Lessons from a minibinder designed against platypus CD94

The target was the natural killer cell antigen CD94 from the platypus, Ornithorhynchus anatinus.

Target sequence: MNYRNTCYFASVENKTWQDSHKACFSLNSSLVKMDSKEDLDFFNSLYLYHWIGLNRSQNAGSWQWTEGSLFSSGLFNIKLKSPGGDCIAYGSRTSGHAENCTTAKNYICEYSRRQPFAGNT

Starting binder, 92 residues: MSKKKEKQFEKLLEELLKFLEKAANKKGSDKKSKKSGVRYIAFSPDKDGKNVYVELYFPDGSSKEYMVPLEDFKKLMKKFKELKEKLQKKLQ

Co-folded model of the target and the binder:
Amino acid sequence: MNYRNTCYFASVENKTWQDSHKACFSLNSSLVKMDSKEDLDFFNSLYLYHWIGLNRSQNAGSWQWTEGSLFSSGLFNIKLKSPGGDCIAYGSRTSGHAENCTTAKNYICEYSRRQPFAGNT
Amino acid sequence: MSKKKEKQFEKLLEELLKFLEKAANKKGSDKKSKKSGVRYIAFSPDKDGKNVYVELYFPDGSSKEYMVPLEDFKKLMKKFKELKEKLQKKLQ
């Protein structure tokens, strides 16, 4: 067996956060989750600014990945602008940026090919 | 320096430029574009991080595949961003 464990798709078109989420889902993927140092090191070496799979609901206030796990505050800084947004774009200078979810941006999807797995999170 | 990998990188850049220009020209164009250009750049770093497998997917289901050194991939992605921003400004 010769395939990689994780593949990424970088979009050509810009979409809102929600439409980006739907586009990734149609590819059997999810908006990228950058929750390891290896992922961060790789993406920090690229000159991209893109939606990732991190948002919050107004009533919850906590940042969550699309699969439901909470953002670990030690991974990267989230910069809030005024007015702040509820969706995270990630890029340049190793930071997430809270932006309006209806803004159209590039997005990156992630696809993992794994055995049953779930216990490895 | 490997000439094969340099040639492969140059071909990838040409294809990316060509398809980004086609994608930019579709705004306001007809509905019909069977092979309209690159919609996604698929990529996967290898395990030692020295190379990146790159695949271009097209709406007709076809693809083109490349293996490039990480440093060339970084240049590719920087160029991709620059070209897309340039073309989008032109279309506005």

Every structure and outcome here was computed, and none was checked by experiment.

Let's begin with F73I + K74V, in the binder's second helix. Phe73 rested against the target's Phe42 and Leu46, and Lys74 against its Ser45. The step was a predicted loss, so the starting design remained the incumbent, the best so far. Ile73 only grazed Leu46, Val74 hardly reached the target, and binder Ser44 lost a hydrogen bond. The shorter side chains probably left this hydrophobic patch poorly covered.

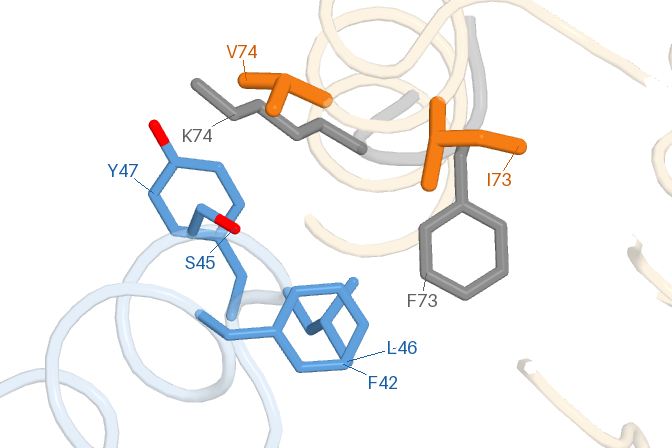
F73I + K74V beside target Phe42, Ser45, Leu46 and Tyr47, with old side chains gray, new ones orange and target residues blue. Dashes in these pictures mark polar contacts in a single prediction; the text goes by what most predictions agree on, which may be fewer bonds.

Next came I41L + F80M. Ile41, in the binder's first strand, made a backbone hydrogen bond to target Ala10, while Phe80, in the second helix, lay against target Val12. This design scored below the incumbent. Leu41 kept the backbone bond, but Met80 found no steady contact, which suggests that a flexible chain was a poor substitute for the ring.

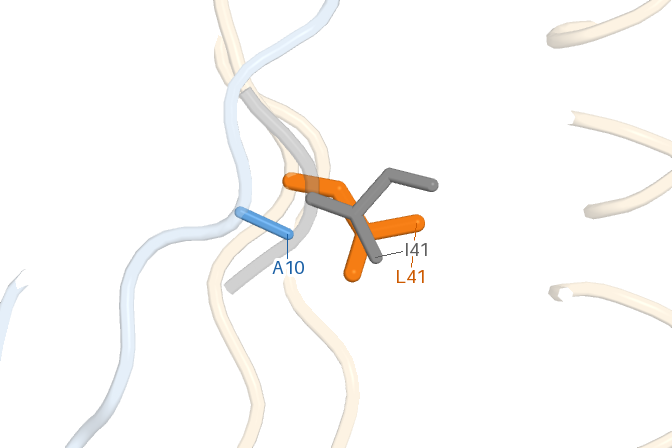
I41L beside target Ala10.

In P45Y + Y57N, the first-strand proline had been touching the target's Tyr8 and Phe42, and the second-strand tyrosine just brushing its Phe9. The pair was predicted to be harmful. Tyr45 kept both contacts and added a hydrogen bond to target Asp39, while Asn57 lost touch. But the binder shifted, breaking the backbone bond from its Arg39 to target Val12. Accommodating the large ring may have cost more than the new bond returned.

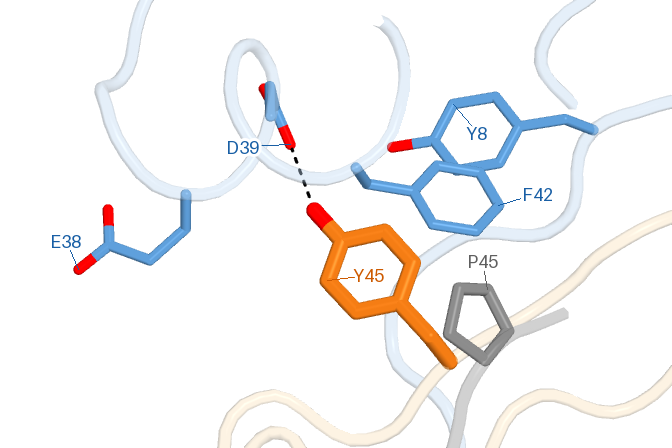
P45Y among target Tyr8, Glu38, Asp39 and Phe42.

A42R + P45T changed two positions in the first strand, where Ala42 sat against target Phe9 and Pro45 against target Tyr8 and Phe42. The result was expected to be a much weaker binder. No reliable complex emerged, so there were no new contacts to inspect. A long, charged arginine plausibly did not fit in the alanine's space, though the threonine may have contributed.

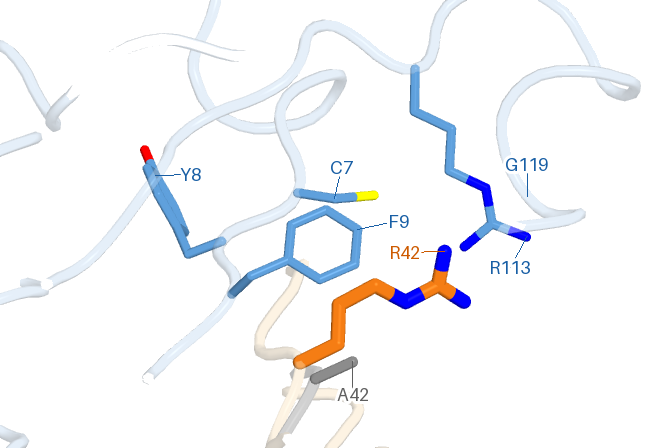
A42R near target Cys7, Tyr8 and Phe9.

Then we had Y40L + F80Y. The binder's Tyr40, also in the first strand, spanned the target's Ser11, Leu27 and Tyr107, and its Phe80 covered Val12. The step was computed to be unfavorable. Leu40 reached only Leu27, and Tyr80 traded the Val12 contact for a hydrogen bond to the backbone of Ser11. Both replacements gave up packing, and one polar bond apparently could not make up for it.

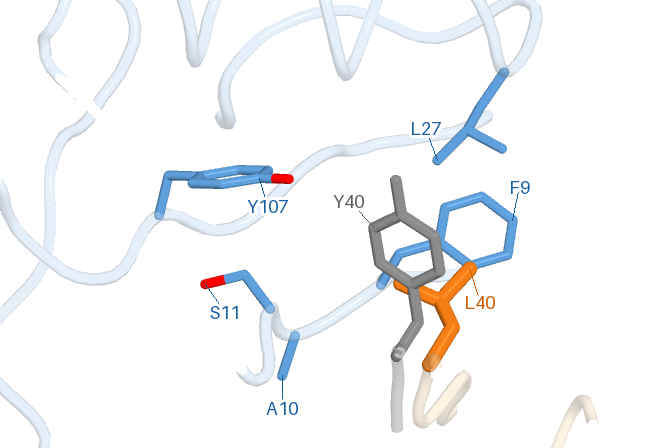
Y40L with target Ser11, Leu27 and Tyr107.

V38L + K84L involved two binder residues that leaned on target Val12. Val38 did so from the loop before the first strand. Lys84 did so from the second helix, also touching target Asn106 and hydrogen bonding to it and to the Val12 backbone. This was a predicted gain, and the design became the incumbent. Both leucines contacted Val12, Leu84 stayed against Asn106, and binder Phe43 now reached target Leu46. Nonpolar enclosure of Val12 seemed to be worth more than the lysine's hydrogen bonds, although neither replacement could be credited alone.

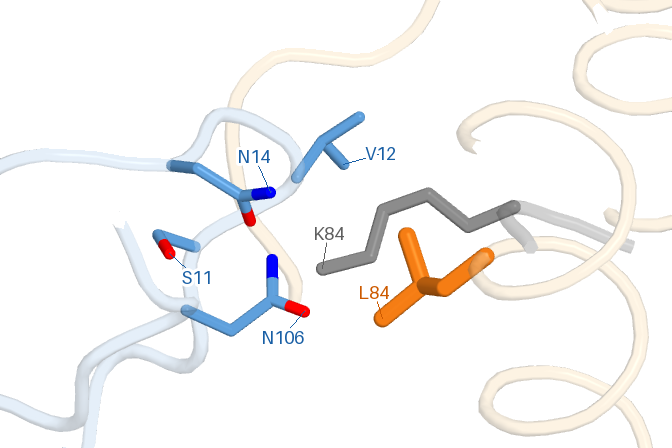
K84L with target Ser11, Val12, Asn14 and Asn106.

On that background came I41L + P45L. Ile41 still held its backbone bond to target Ala10, and Pro45 lay against target Tyr8 and Phe42. The design scored above the incumbent and took its place. Leu41 preserved the bond, Leu45 touched only Phe42, and binder Tyr40 added target Phe9, while binder Phe43 lost the target's own Phe43. The strand may have settled more comfortably, but these contacts did not clearly explain the gain. Notice that I41L had earlier been part of a losing pair, which made F80M the likelier culprit there.

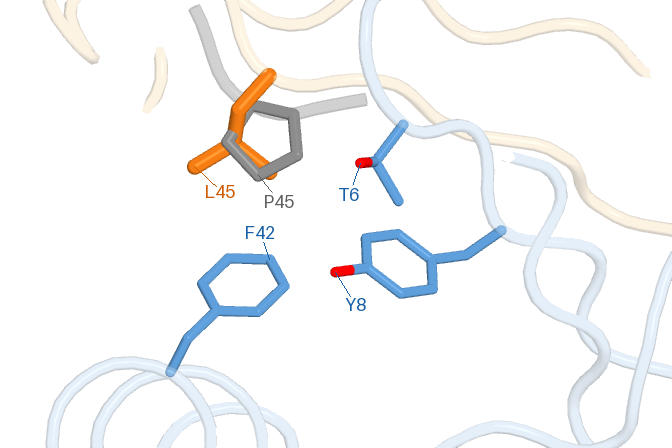
P45L near target Thr6, Tyr8 and Phe42.

K47E + P59R took us into the binder's loops. Lys47 had only fleeting contact with the target's Asn2 and Asn5, and Pro59 had nothing steady. The prediction was essentially unchanged, and the incumbent stayed. Glu47 made no lasting contact, while Arg59 formed a salt bridge with target Glu13. Such a bridge at the rim competes with water, which may be why it brought no net benefit.

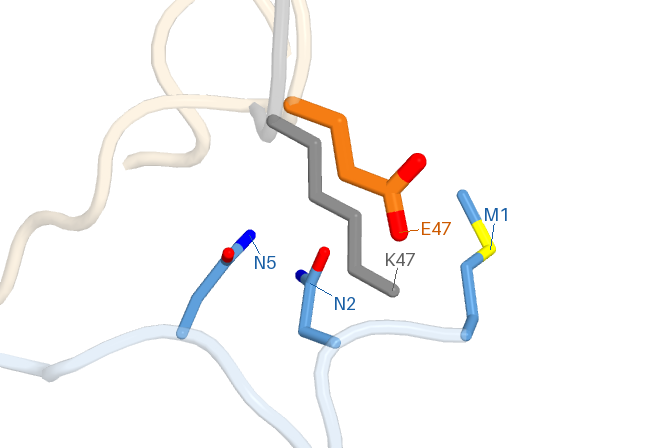
K47E near target Met1, Asn2 and Asn5.

With A42I + F80M, the residues replaced were the alanine against target Phe9 and the phenylalanine that by now covered both target Ala10 and Val12. A large predicted loss followed. Ile42 still touched Phe9, but Met80 again had no steady partner. The binder moved, its Arg39 lost the backbone bond to Val12, and its Tyr40 left Ser11 and Leu27. Taken with the earlier arginine, this suggested that position 42 had little room to spare.

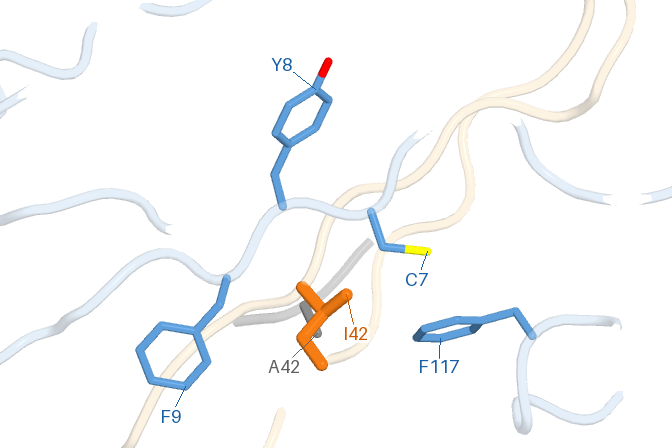
A42I beside target Cys7, Tyr8 and Phe9.

Next was Y53Q + K81R. Tyr53, in the binder's second strand, rested on target Arg4, and Lys81, in the second helix, on target Tyr47. The pair was predicted to be harmless but no improvement, and it was not kept. Arg81 stayed on Tyr47 and added a hydrogen bond to its backbone, whereas Gln53 lost Arg4 and binder Leu45 slipped off target Phe42. Either these changes offset one another or the contacts mattered little.

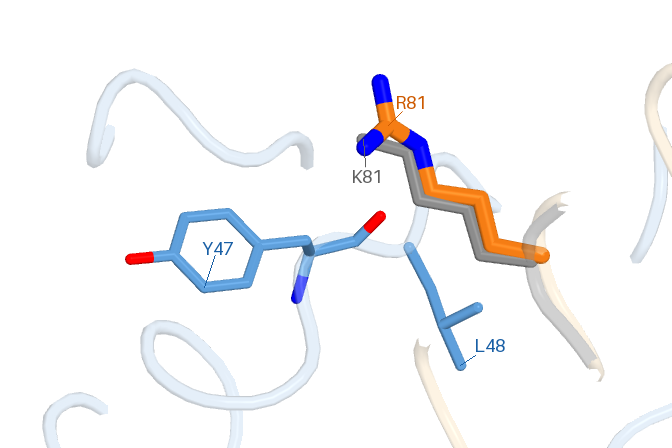
K81R beside target Tyr47 and Leu48.

In L38W + F43Y, the leucine had been packed against target Val12. Binder Phe43 had made a backbone bond to target Tyr8, with its ring among the target's Tyr8, Phe42 and Leu46. This design scored far below the incumbent. Trp38 barely reached Val12, while Tyr43 retained all of the phenylalanine's contacts. The contacts alone did not account for so large a drop. Burying a hydroxyl among nonpolar side chains may have been costly, or the tryptophan may have been too bulky.

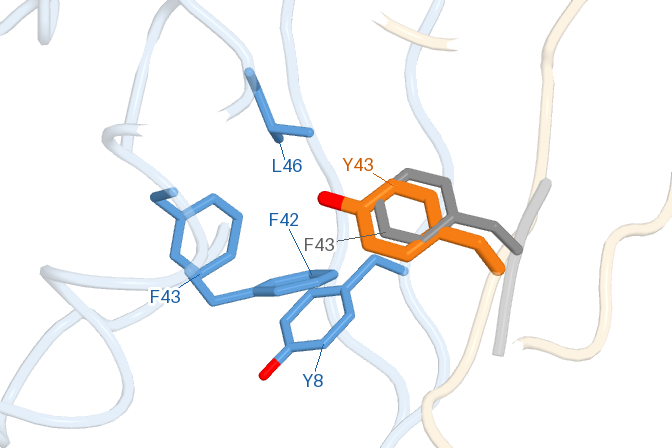
F43Y among target Tyr8, Phe42, Phe43 and Leu46.

L41E + E55D altered both binder strands. Leu41 was bonded through its backbone to target Ala10, and Glu55 had no regular contact with the target. The step was computed to be strongly unfavorable, leaving no trustworthy bound structure. Glutamate could in principle make the same backbone bond, so the trouble may have been a charge in a sheltered spot. Aspartate is also a poor strand former and could have unsettled the binder's sheet.

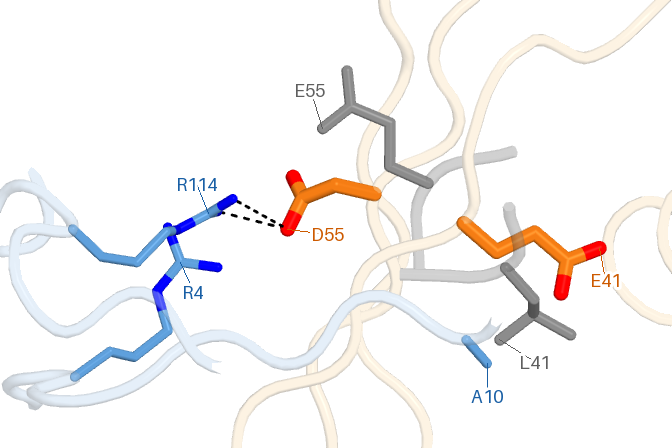
L41E + E55D with target Arg4, Ala10 and Arg114.

Then came Y40E + M77Q. Binder Tyr40 lay across the target's Phe9, Ser11, Leu27 and Tyr107, hydrogen bonding to Tyr107. Met77, in the second helix, touched target Leu46 and Leu48. A far weaker binder was expected, and its position on the target could not be established. The likely reason was that two largely nonpolar patches were now being offered a charge and an amide.

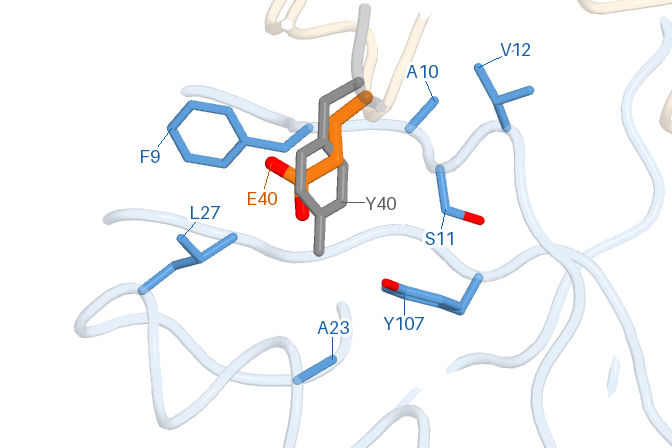
Y40E near target Phe9, Ser11, Leu27 and Tyr107.

Y40F + Q88E removed the hydroxyl from that same tyrosine and replaced a second-helix glutamine that was hydrogen bonded to target Asn14. The design scored about level with the incumbent, which held its place. Phe40 kept all of the tyrosine's packing without the bond to Tyr107, and Glu88 still bonded to Asn14. We could infer that the ring was what counted at position 40, and that the hydroxyl was dispensable.

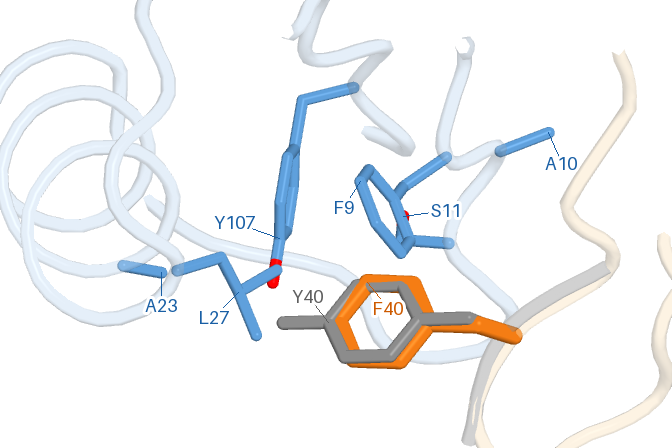
Y40F with target Phe9, Ser11, Leu27 and Tyr107.

D46N + L84I combined a binder loop residue that had no steady target contact with the leucine on target Val12. Here the prediction was neutral, and neither replacement was carried forward. Asn46 stayed clear of the target, and Ile84 contacted Asn106 in place of Val12. Position 84 seemed to tolerate either nonpolar shape, perhaps because binder Leu38 and Phe80 still covered Val12.

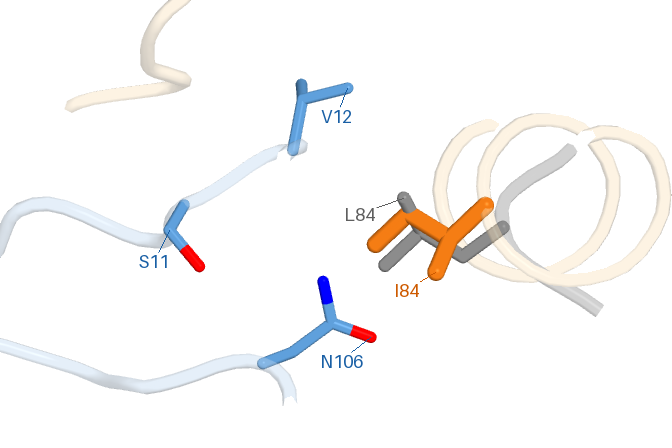
L84I near target Ser11, Val12 and Asn106.

Y40R + F73D replaced two binder rings, one on the target's Phe9, Ser11, Leu27 and Tyr107, the other on its Phe42 and Leu46. The pair was predicted to be very harmful, and no convincing binding mode remained. Position 40 had now fared badly with either charge, though always alongside another replacement. An aspartate facing Phe42 and Leu46 would probably have paid heavily for shedding its water, too.

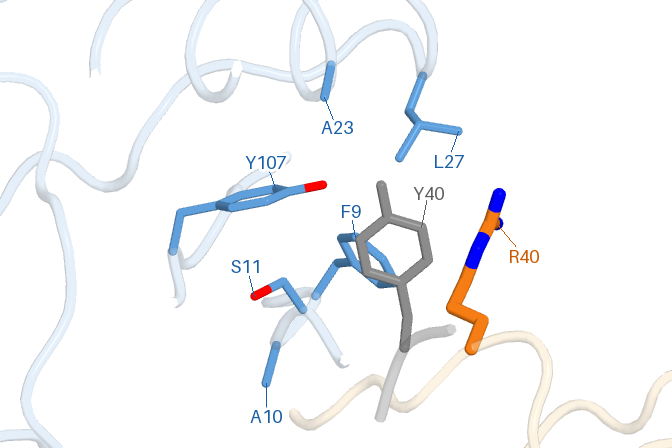
Y40R near target Phe9, Ser11, Leu27 and Tyr107.

F73Y + F80H changed the helix phenylalanines, Phe73 on target Phe42 and Leu46, and Phe80 on target Ala10 and Val12. The outcome was a large predicted loss. Tyr73 kept Leu46 but exchanged Phe42 for Ser45, and His80 made no steady contact. The binder shifted, and both its Leu38 contact and its Arg39 backbone bond to Val12 disappeared. Aromaticity alone was apparently insufficient, since these sites seemed to favor wholly nonpolar rings.

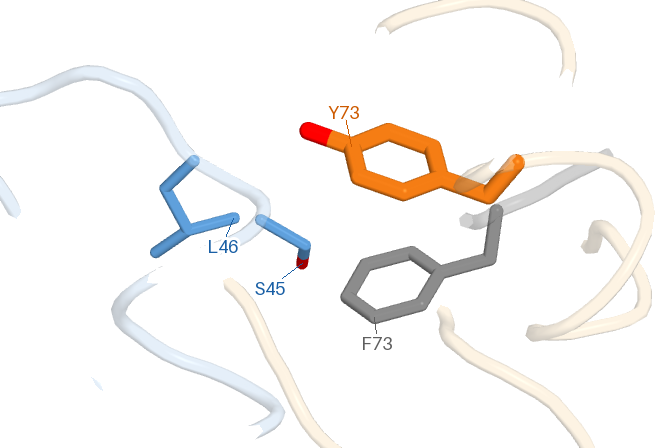
F73Y beside target Ser45 and Leu46, with the old binder laid onto the new pose.

The best design overall therefore carried V38L + I41L + P45L + K84L. It scored far above the starting design, with a confidently predicted interface.

Final binder: MSKKKEKQFEKLLEELLKFLEKAANKKGSDKKSKKSGLRYLAFSLDKDGKNVYVELYFPDGSSKEYMVPLEDFKKLMKKFKELLEKLQKKLQ

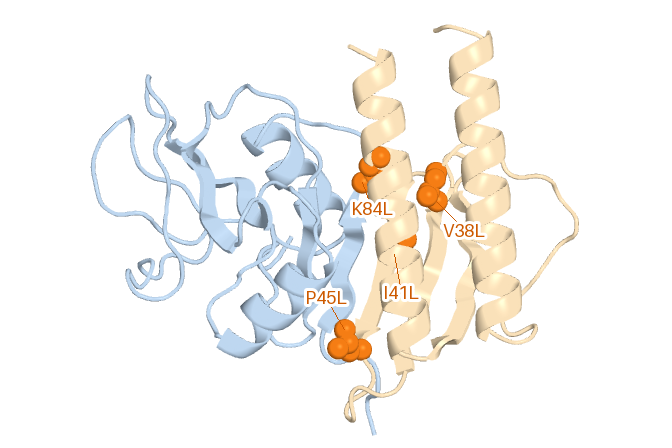
The final complex, with the target pale blue, the binder pale orange and side chains that differ from the start as orange spheres.

So what did this target want? The predictions favored a binder strand paired with the target's own, through backbone bonds from binder positions 39, 41 and 43 to target Val12, Ala10 and Tyr8. Along that strand they favored an aromatic ring at 40, either tyrosine or phenylalanine, a small alanine at 42, and phenylalanine at 43. Leucines at 41 and 45 did well together.

Around the strand, the predictions favored nonpolar cover for two patches. The binder's Leu38, Phe80 and Leu84 enclosed target Val12, with isoleucine also acceptable at 84. Its Phe43, Phe73 and Met77 shared the patch formed by target Phe42, Leu46 and Leu48.

The things to avoid, bearing in mind that all replacements came in pairs, were charge at binder positions 40, 41 or 73, bulk at 42, polar additions at 43 or 77, and giving up either Phe73 or Phe80. Extra hydrogen bonds and a salt bridge at the edges brought no predicted gain, and every design whose pose shifted and lost the strand's bond to Val12 was expected to bind more weakly.